Scientist: The target is a VOC domain-containing protein: MIVTMTGVRELRLVVTADDYDEALRFYRDVLGLEQRAAFASDGGRVTILEAGRATLEITDPPHAEFIDSVEVGKRVAGHIRVAFEVTDSEGTTRRLEAAGAEVVAEPTRTPWNSLNARLRAPAGLQLTLFQELGE

The starting nanobody, numbered sequentially along its chain, is: QVQLQESGGGLVQPGGSLRLSCAASGFTFSEKSMSWVRQAPGEGREWVSSISYDGEETYYADSVKGRFTIARDNVKNTLYLLMDSLKSDDTAVYYCARLKQGFEPISWGQGTQVTVSS

Predicted structure:
């Protein structure tokens, strides 16, 4: 049974990119996040992208180190990591690499039945691309 | 339909040993990583151990390292947990599980009770 409470209604991850156009091309045009809106401020710009369903995942440092040991083989975790579920981890890794991401770790099978890649991407984000291997 | 059935639990004294088994059916066992998780009364679920699909890589929570051994038999579609040097803190229901990203369980069995008491 789920108890529904009024309170938090939406998660927005707001990132500042020094190269706004590069980040927008990467996340909207190559990764394929749908543009919801775009606005101008006093001398600045913002684009809001739909990023599918979102959760906030809190880990402690030992867990983050364990995940890095499995997915990368060395400590690379920063303060924040963003994970996108994709249907094709290998293909998406190649497209994002061609669009400017650094591949930190190639797609690797995990003990939780996924194929996970680790990237450094525009807007200063460390990304996980994961593909559920399912049934 | 996926089925996981744990067995081998029981009452044991501190320092004792148990061997848990999990019979799997309804999916291609040899293609999936498998895990043991446990739950003590009034506690959340705690990941214990995982093993890769081919058995070449094993992972253990710090609380059980050196005392527990995970193994699998891909011919018999069976997952094992060998538990040695048992402590009262190991008292829990133990579940055989398939996990997905984020350590979320996709499927698990009914569990088998392990009770360690003097």
């Amino acid at each position: 049974m789920i108890v529904t409470m009024t309170g938090v209604r939406e998660l927005r991850l707001v990132v500042t990119a020094d190269d706004y156009d590069e980040a927008l091309r990467f996340y909207r045009d190559v990764l394929g996040l749908e543009q919801r809106a775009a606005f101008a401020s006093d001398g600045g710009r913002v684009t809001i992208l739909e990023a599918g369903r979102a959760t906030l995942e809190i880990t402690d440092p030992p867990h983050a180190e364990f995940i890095d040991s499995v997915e990368v083989g060395k400590r690379v975790a920063g303060h924040i990591r963003v994970a996108f579920e994709v249907t094709d981890s290998e293909g998406t890794t190649r497209r994002l690499e061609a669009a400017g991401a650094e591949v930190v770790a190639e797609p690797t099978r995990t003990p939780w039945n996924s194929l996970n890649a680790r990237l450094r991407a525009p807007a200063g984000l460390q990304l996980t691309l994961f593909q559920e291997l399912g049934e | 339909q996926v089925q996981l059935q744990e067995s081998g639990g029981g009452l044991v004294q501190p320092g004792g040993s148990l061997r848990l088994s999990c019979a799997a059916s309804g999916f291609t066992f040899s293609e999936k990583s498998m895990s043991w998780v446990r739950q003590a009364p009034g506690e959340g679920r705690e990941w214990v151990s995982s093993i890769s699909y081919d058995g070449e890589e094993t992972y253990y929570a710090d609380s059980v390292k050196g005392r527990f051994t995970i193994a699998r038999d891909n011919v018999k579609n069976t997952l094992y947990l060998l538990m040695d040097s048992l402590k009262s803190d190991d008292t829990a229901v133990y579940y055989c599980a398939r996990l997905k990203q984020g350590f979320e369980p996709i499927s698990w069995g009914q569990g088998t009770q392990v009770t360690v008491s003097s």

Colleague: All structures and binding changes here come from a computational model, not from measurement.

Scientist: What does Ser33→Ala/Ser50→Gly, in the binder's CDR1 and CDR2, do?

Colleague: It is predicted to stabilize the complex, so this variant becomes the current lead. Ser33 lies against target Pro111 and makes a backbone hydrogen bond to target Asn113, whereas Ala33 rests on target Trp112. Position 50 loses its faint contact with Pro111.

The binder also shifts. Its Glu31 gains a backbone hydrogen bond to Asn113, its Ser52 meets Pro111, and its Tyr53 hydrogen-bonds to target Arg109, while its Trp47, Tyr59 and Leu99 give up some packing. The new seating may explain the gain, but neither edit can be credited alone.

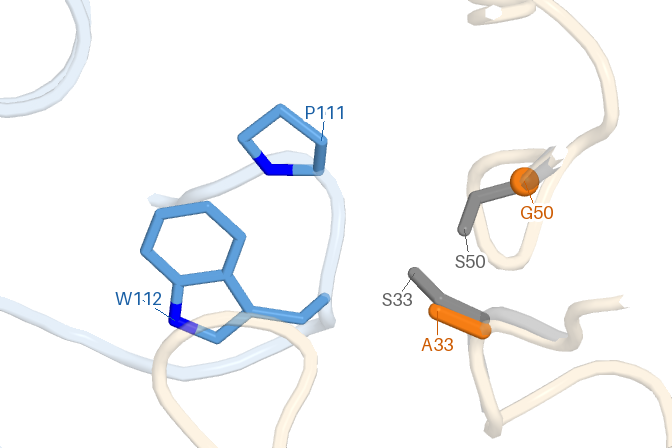
Ser33→Ala/Ser50→Gly near target Pro111 and Trp112, with the old binder laid onto the new pose, old side chains gray, new ones orange and target residues blue. Throughout, dashed lines are the polar contacts of just the one model drawn; the description keeps to bonds found in a majority of the models.

Scientist: Building on that, what about Gln101→Leu/Gly102→Arg in CDR3?

Colleague: That variant comes out behind. Binder Gln101 hydrogen-bonds to target Trp112, Ser114 and Asn116, and through its backbone to Glu132. Leucine preserves the packing against target Trp112 and Phe130 but none of those bonds. Arg102 adds contacts, including a salt bridge to target Glu57 and a hydrogen bond to His63, which apparently do not make up the difference.

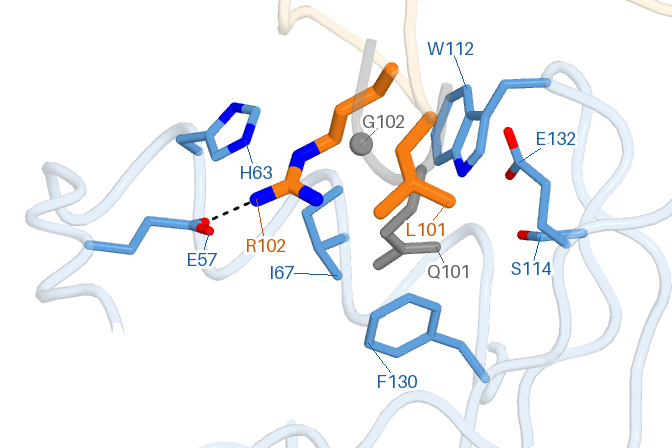
Gln101→Leu/Gly102→Arg among target Glu57, His63, Trp112, Ser114 and Phe130.

Scientist: How does Glu31→Lys/Phe103→Gly, in CDR1 and CDR3, fare?

Colleague: It is a much poorer predicted binder than the current lead. Binder position 31 loses its hold on target Asn113 and Gly134, and glycine hardly reaches target Trp112, where the Phe103 ring sits in the lead. The binder moves, losing the contacts of its Ala33 and Ser52 and the bond from its Tyr53 to Arg109. Either edit could be responsible.

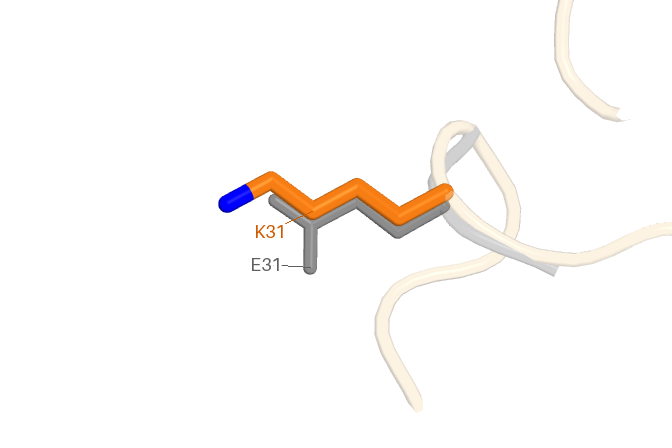
Glu31→Lys, with the old binder laid onto the new pose and no target residue close enough to draw.

Scientist: And Gln101→Pro?

Colleague: It is predicted to destabilize the complex greatly. The model finds no reliable placement for this variant, so there are no new contacts to read. Proline lacks glutamine's side-chain amide and constrains the backbone, so it plausibly disrupts both the hydrogen bonds around target Ser114 and the shape of CDR3.

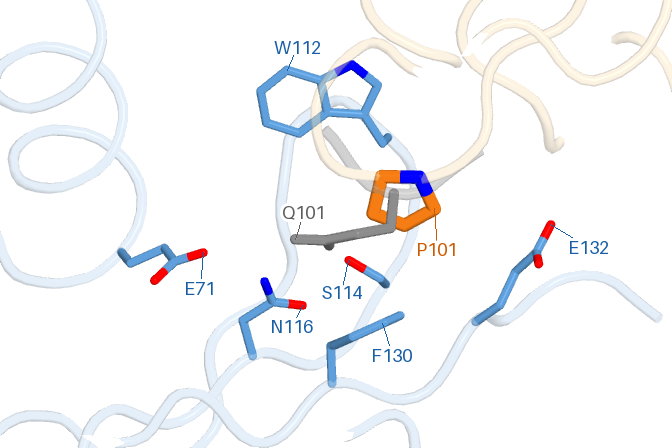
Gln101→Pro with target Trp112, Ser114, Asn116, Phe130 and Glu132.

Scientist: What happens with Ser52→Ile in CDR2?

Colleague: It falls far behind in the prediction. In the current lead, the small serine sits against target Pro111, and with isoleucine the binder's position becomes uncertain. A bulky, branched side chain may not fit so close to that loop, though this is only an inference.

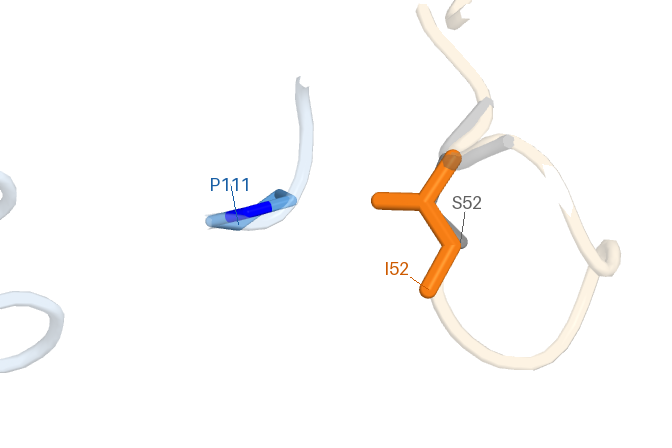
Ser52→Ile beside target Pro111.

Scientist: How about Gln101→Phe/Gly102→Met?

Colleague: That is a far poorer predicted binder. Phe101 only grazes the site where glutamine makes its hydrogen bonds. Met102 lies against target His63, Phe66 and Trp112, and salt bridges appear elsewhere, but binder Phe103 loses its contact with Trp112. Added hydrophobic bulk seems a poor trade for well-matched polar contacts.

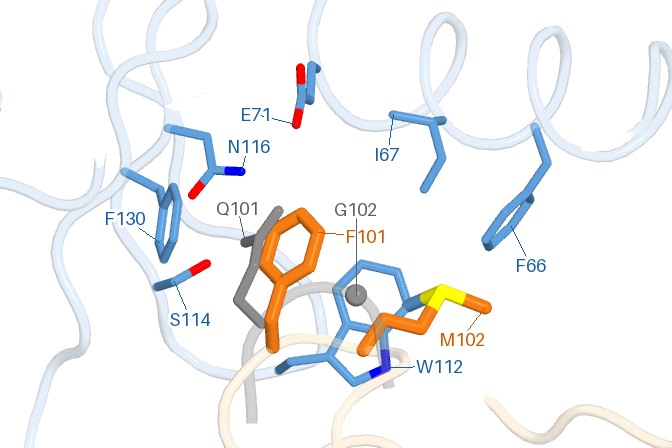
Gln101→Phe/Gly102→Met with target Phe66, Trp112, Ser114, Asn116 and Phe130.

Scientist: What does the model make of Tyr53→Thr in CDR2?

Colleague: It predicts a strongly destabilized complex. Binder Tyr53 spreads across target Arg109, Pro111 and Asn113, hydrogen-bonds to Arg109, and pairs its backbone with that of Pro111. Threonine is probably too short to cover this surface, and the variant has no dependable pose.

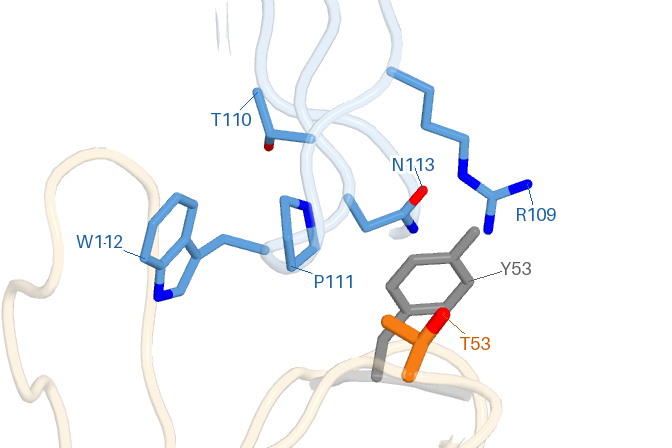
Tyr53→Thr beside the target stretch from Arg109 to Asn113.

Scientist: And Tyr53→Pro at the same position?

Colleague: It comes out far behind. Of the tyrosine's partners, proline keeps only target Asn113. The binder slides, bringing its Trp47 onto target Phe66 and its Tyr59 onto Pro111, while its Ala33 leaves Trp112 and its Ser52 leaves Pro111. This suggests that Tyr53 helps set the orientation of the whole binder.

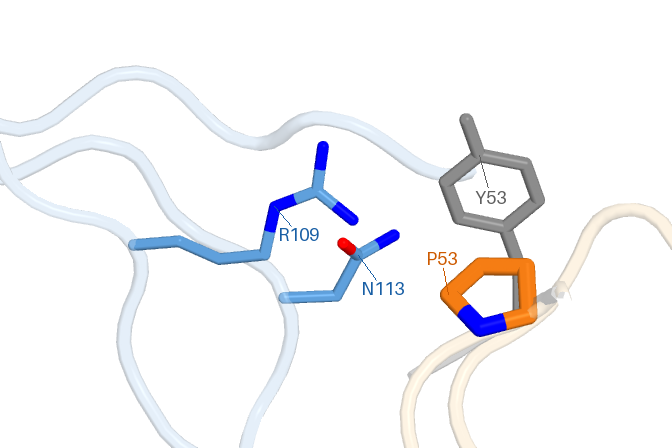
Tyr53→Pro near target Arg109 and Asn113, with the old binder laid onto the new pose.

Scientist: What about Glu31→Ala/Tyr53→Leu?

Colleague: The pair makes a much poorer predicted binder, which the model cannot place with confidence. Leucine is hydrophobic but has neither tyrosine's flat ring nor its hydroxyl to offer target Arg109. That may be the cause, although the effect of Ala31 cannot be separated from it.

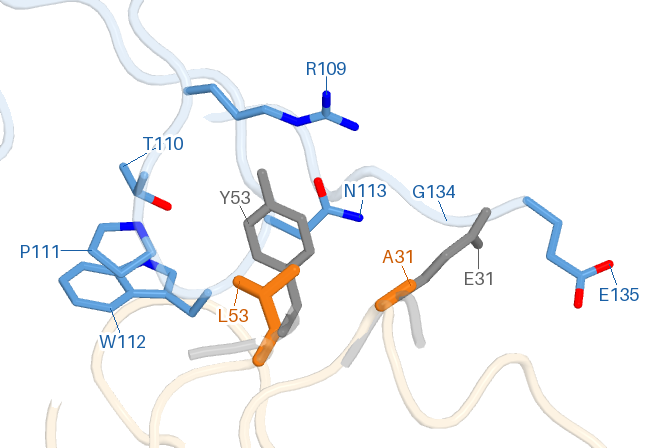
Glu31→Ala/Tyr53→Leu with target Arg109 through Asn113, Gly134 and Glu135.

Scientist: How does Lys100→Arg in CDR3 compare?

Colleague: It comes out ahead in the prediction and is carried into the current lead. The lysine only brushes target Glu85, Trp112 and Glu132. Arginine forms salt bridges with both glutamates and lies against Glu132. Since the charge is unchanged, the likely advantage is geometric: the broad guanidinium group reaches farther and can span neighboring carboxylates.

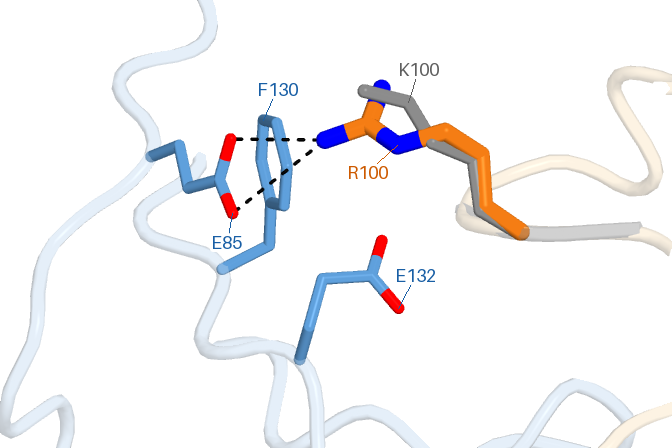
Lys100→Arg with target Glu85, Phe130 and Glu132.

Scientist: From there, what does Lys32→Phe/Gly50→Ser do?

Colleague: It gives a better predicted binder, and both edits join the current lead. In CDR1, Lys32's salt bridge with target Glu135 gives way to a ring resting on Gly134 and Glu135. Binder Phe103 also picks up target Phe66. Position 50 returns to serine, with no lasting target contact either way. The new packing is a plausible explanation, but this variant does not isolate it.

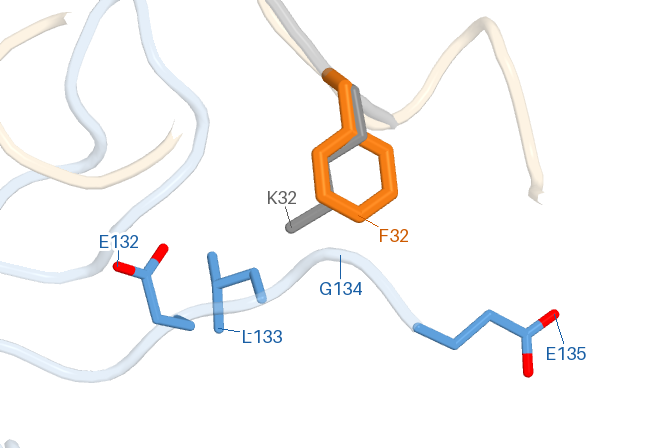
Lys32→Phe beside target Glu132, Leu133, Gly134 and Glu135.

Scientist: And Phe32→Leu/Gly102→Lys?

Colleague: Together they are predicted to destabilize the complex severely. Leu32 scarcely reaches target Gly134 and Glu135. Lys102 forms a salt bridge with target Glu57 and contacts Ile67 and Trp112, but it also brings its positive charge near target Arg81, and binder Gln101 loses its hydrogen bond to Trp112. Thinner packing, repulsion and a disturbed CDR3 could all contribute.

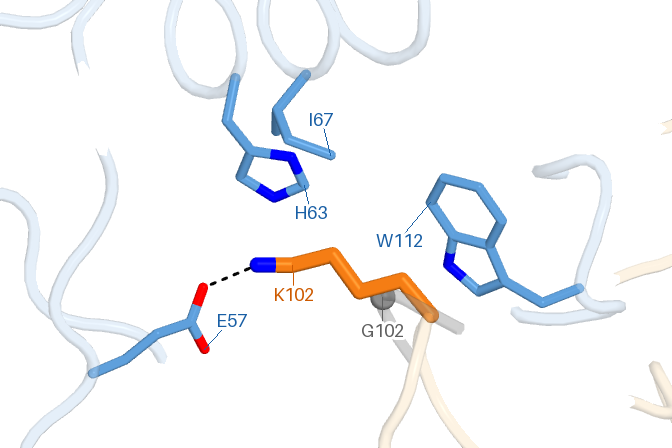
Gly102→Lys among target Glu57, His63, Ile67 and Trp112.

Scientist: What is the outcome for Arg100→Asn?

Colleague: It comes out behind the current lead. Asparagine still touches target Glu132 and hydrogen-bonds to it, but the salt bridges to Glu85 and Glu132 are gone. Taken with the lysine comparison, this suggests that the acidic patch rewards both positive charge and reach.

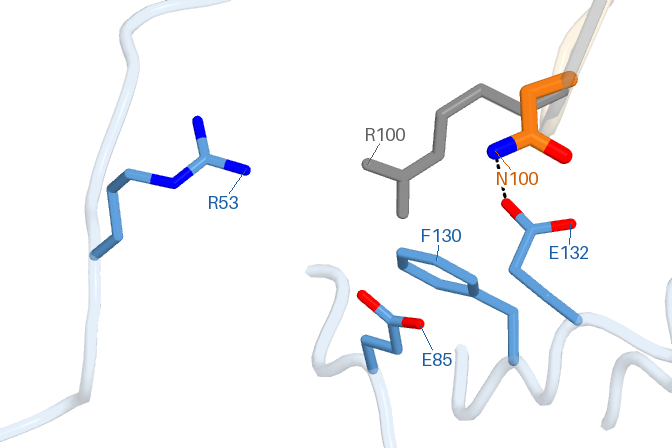
Arg100→Asn with target Arg53, Glu85, Phe130 and Glu132.

Scientist: How does Tyr53→Met/Tyr59→Phe, both in CDR2, turn out?

Colleague: It is a far poorer predicted binder, although the contacts change little. Met53 keeps the packing and the backbone bond to target Pro111, losing only the hydrogen bond to Arg109. Phe59 sits on target Phe66 just as tyrosine does. The missing bond or ring at position 53 may matter, but the contacts do not fully explain so large a drop.

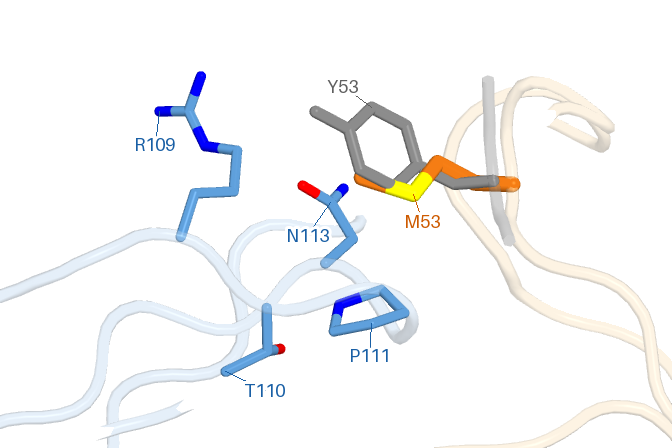
Tyr53→Met with target Arg109, Thr110, Pro111 and Asn113.

Scientist: What about Ser52→Trp/Tyr53→Asn?

Colleague: That variant lands far behind, with no trustworthy model of the complex. Tryptophan may crowd target Pro111 where serine fits, while asparagine removes the aromatic surface next door. Their separate effects cannot be read from this pair.

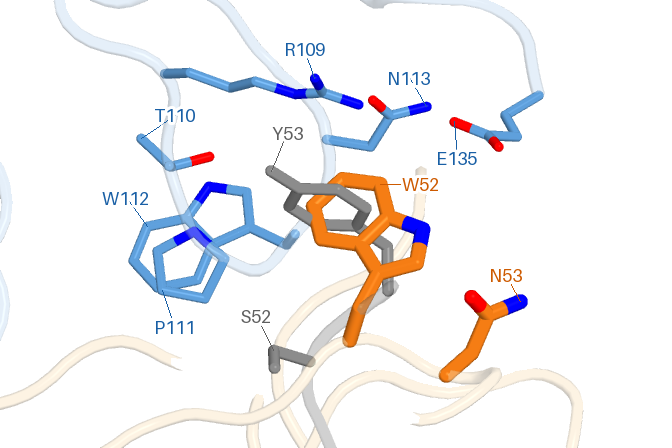
Ser52→Trp/Tyr53→Asn with target Arg109 through Asn113 and Glu135.

Scientist: And Phe32→Lys/Tyr53→His?

Colleague: It is predicted to destabilize the complex by a wide margin. His53 makes no persistent contact with the target, and Lys32 retains only target Gly134. The binder shifts, its framework Trp47 settling on target Phe66 and Pro111 while its Glu31 loses its contacts. An aromatic ring alone may be insufficient at position 53, though the edit at 32 clouds that reading.

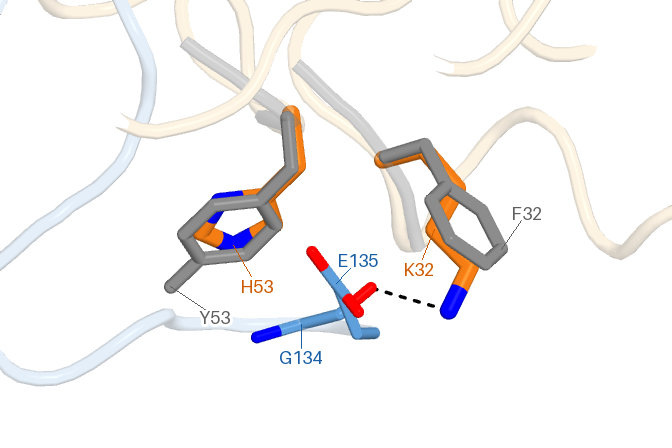
Phe32→Lys/Tyr53→His with target Gly134 and Glu135, the old binder laid onto the new pose.

Scientist: What does Tyr53→Asn do by itself?

Colleague: It yields a much poorer predicted binder, again without a reliable pose. So this edit is damaging even with binder Ser52 intact. Asparagine can form hydrogen bonds, but it presumably lacks the length and surface to engage target Arg109, Pro111 and Asn113 together.

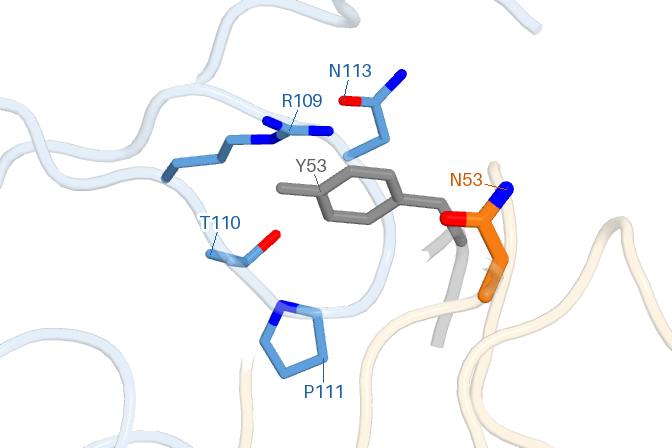
Tyr53→Asn with target Arg109, Thr110, Pro111 and Asn113.

Scientist: How does Glu31→Lys/Thr58→Lys fare?

Colleague: It comes out about level, and the current lead stays. Lys31 keeps the backbone hydrogen bond to target Asn113 and the contact with Gly134. The bond to the backbone of target Glu135 goes, as does binder Phe32's contact with that residue. Position 58, in CDR2, has no stable contact before or after.

Since Lys31 is tolerated here, Phe103→Gly looks the likelier cause of the earlier Glu31→Lys/Phe103→Gly loss, although the backgrounds differ.

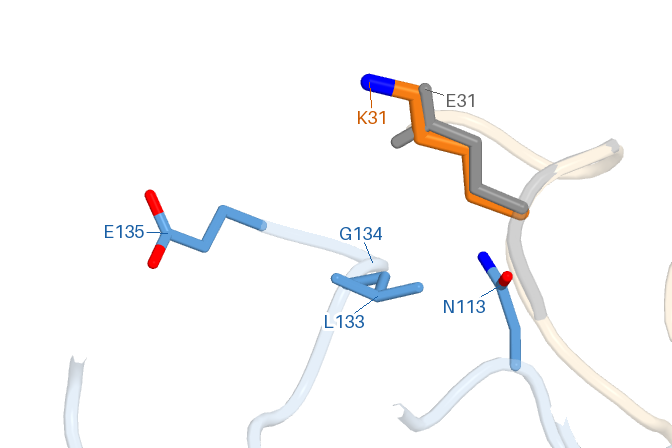
Glu31→Lys with target Asn113, Leu133, Gly134 and Glu135.

Scientist: Which design ranks highest overall?

Colleague: The one that differs from the start by Lys32→Phe/Ser33→Ala/Lys100→Arg. It is a far better predicted binder, with a confidently modelled interface. Its sequence is: QVQLQESGGGLVQPGGSLRLSCAASGFTFSEFAMSWVRQAPGEGREWVSSISYDGEETYYADSVKGRFTIARDNVKNTLYLLMDSLKSDDTAVYYCARLRQGFEPISWGQGTQVTVSS

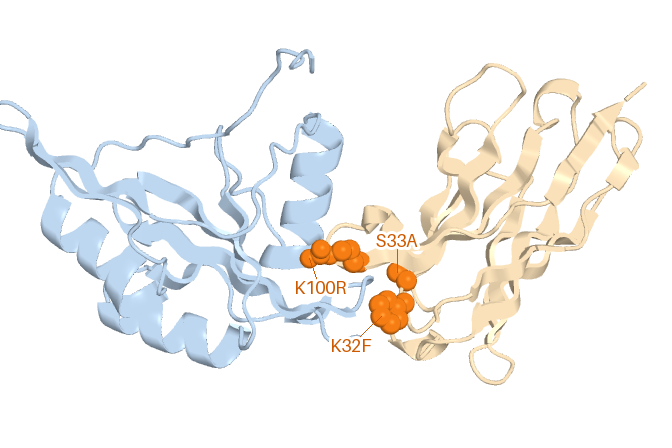
The whole final complex, with the target pale blue, the binder pale orange and the side chains that differ from the start as orange spheres.

Scientist: So what does this target want from a binder?

Colleague: The predictions favor a close fit around the target's Arg109 to Asn116 stretch. Binder Tyr53 supplies a broad ring and a hydrogen bond to Arg109, and binder Gln101 supplies an amide for Trp112, Ser114 and Asn116. Every variant that replaces either falls behind. Around them, the favored binder has small side chains at 33 and 52, against target Trp112 and Pro111, and rings at 59 and 103, against target Phe66 and, for Phe103, Pro111 and Trp112.

They also favor arginine at binder position 100, bridging target Glu85 and Glu132, and probably phenylalanine at 32, over Gly134 and Glu135. Binder positions 31 and 58 appear more permissive. The predictions argue against bulk at 52, against trading the polar groups at 53 and 101 for hydrophobic ones and, less certainly, against removing the ring at 103. Enlarging Gly102 adds contacts without a predicted gain, though it appears only alongside other edits.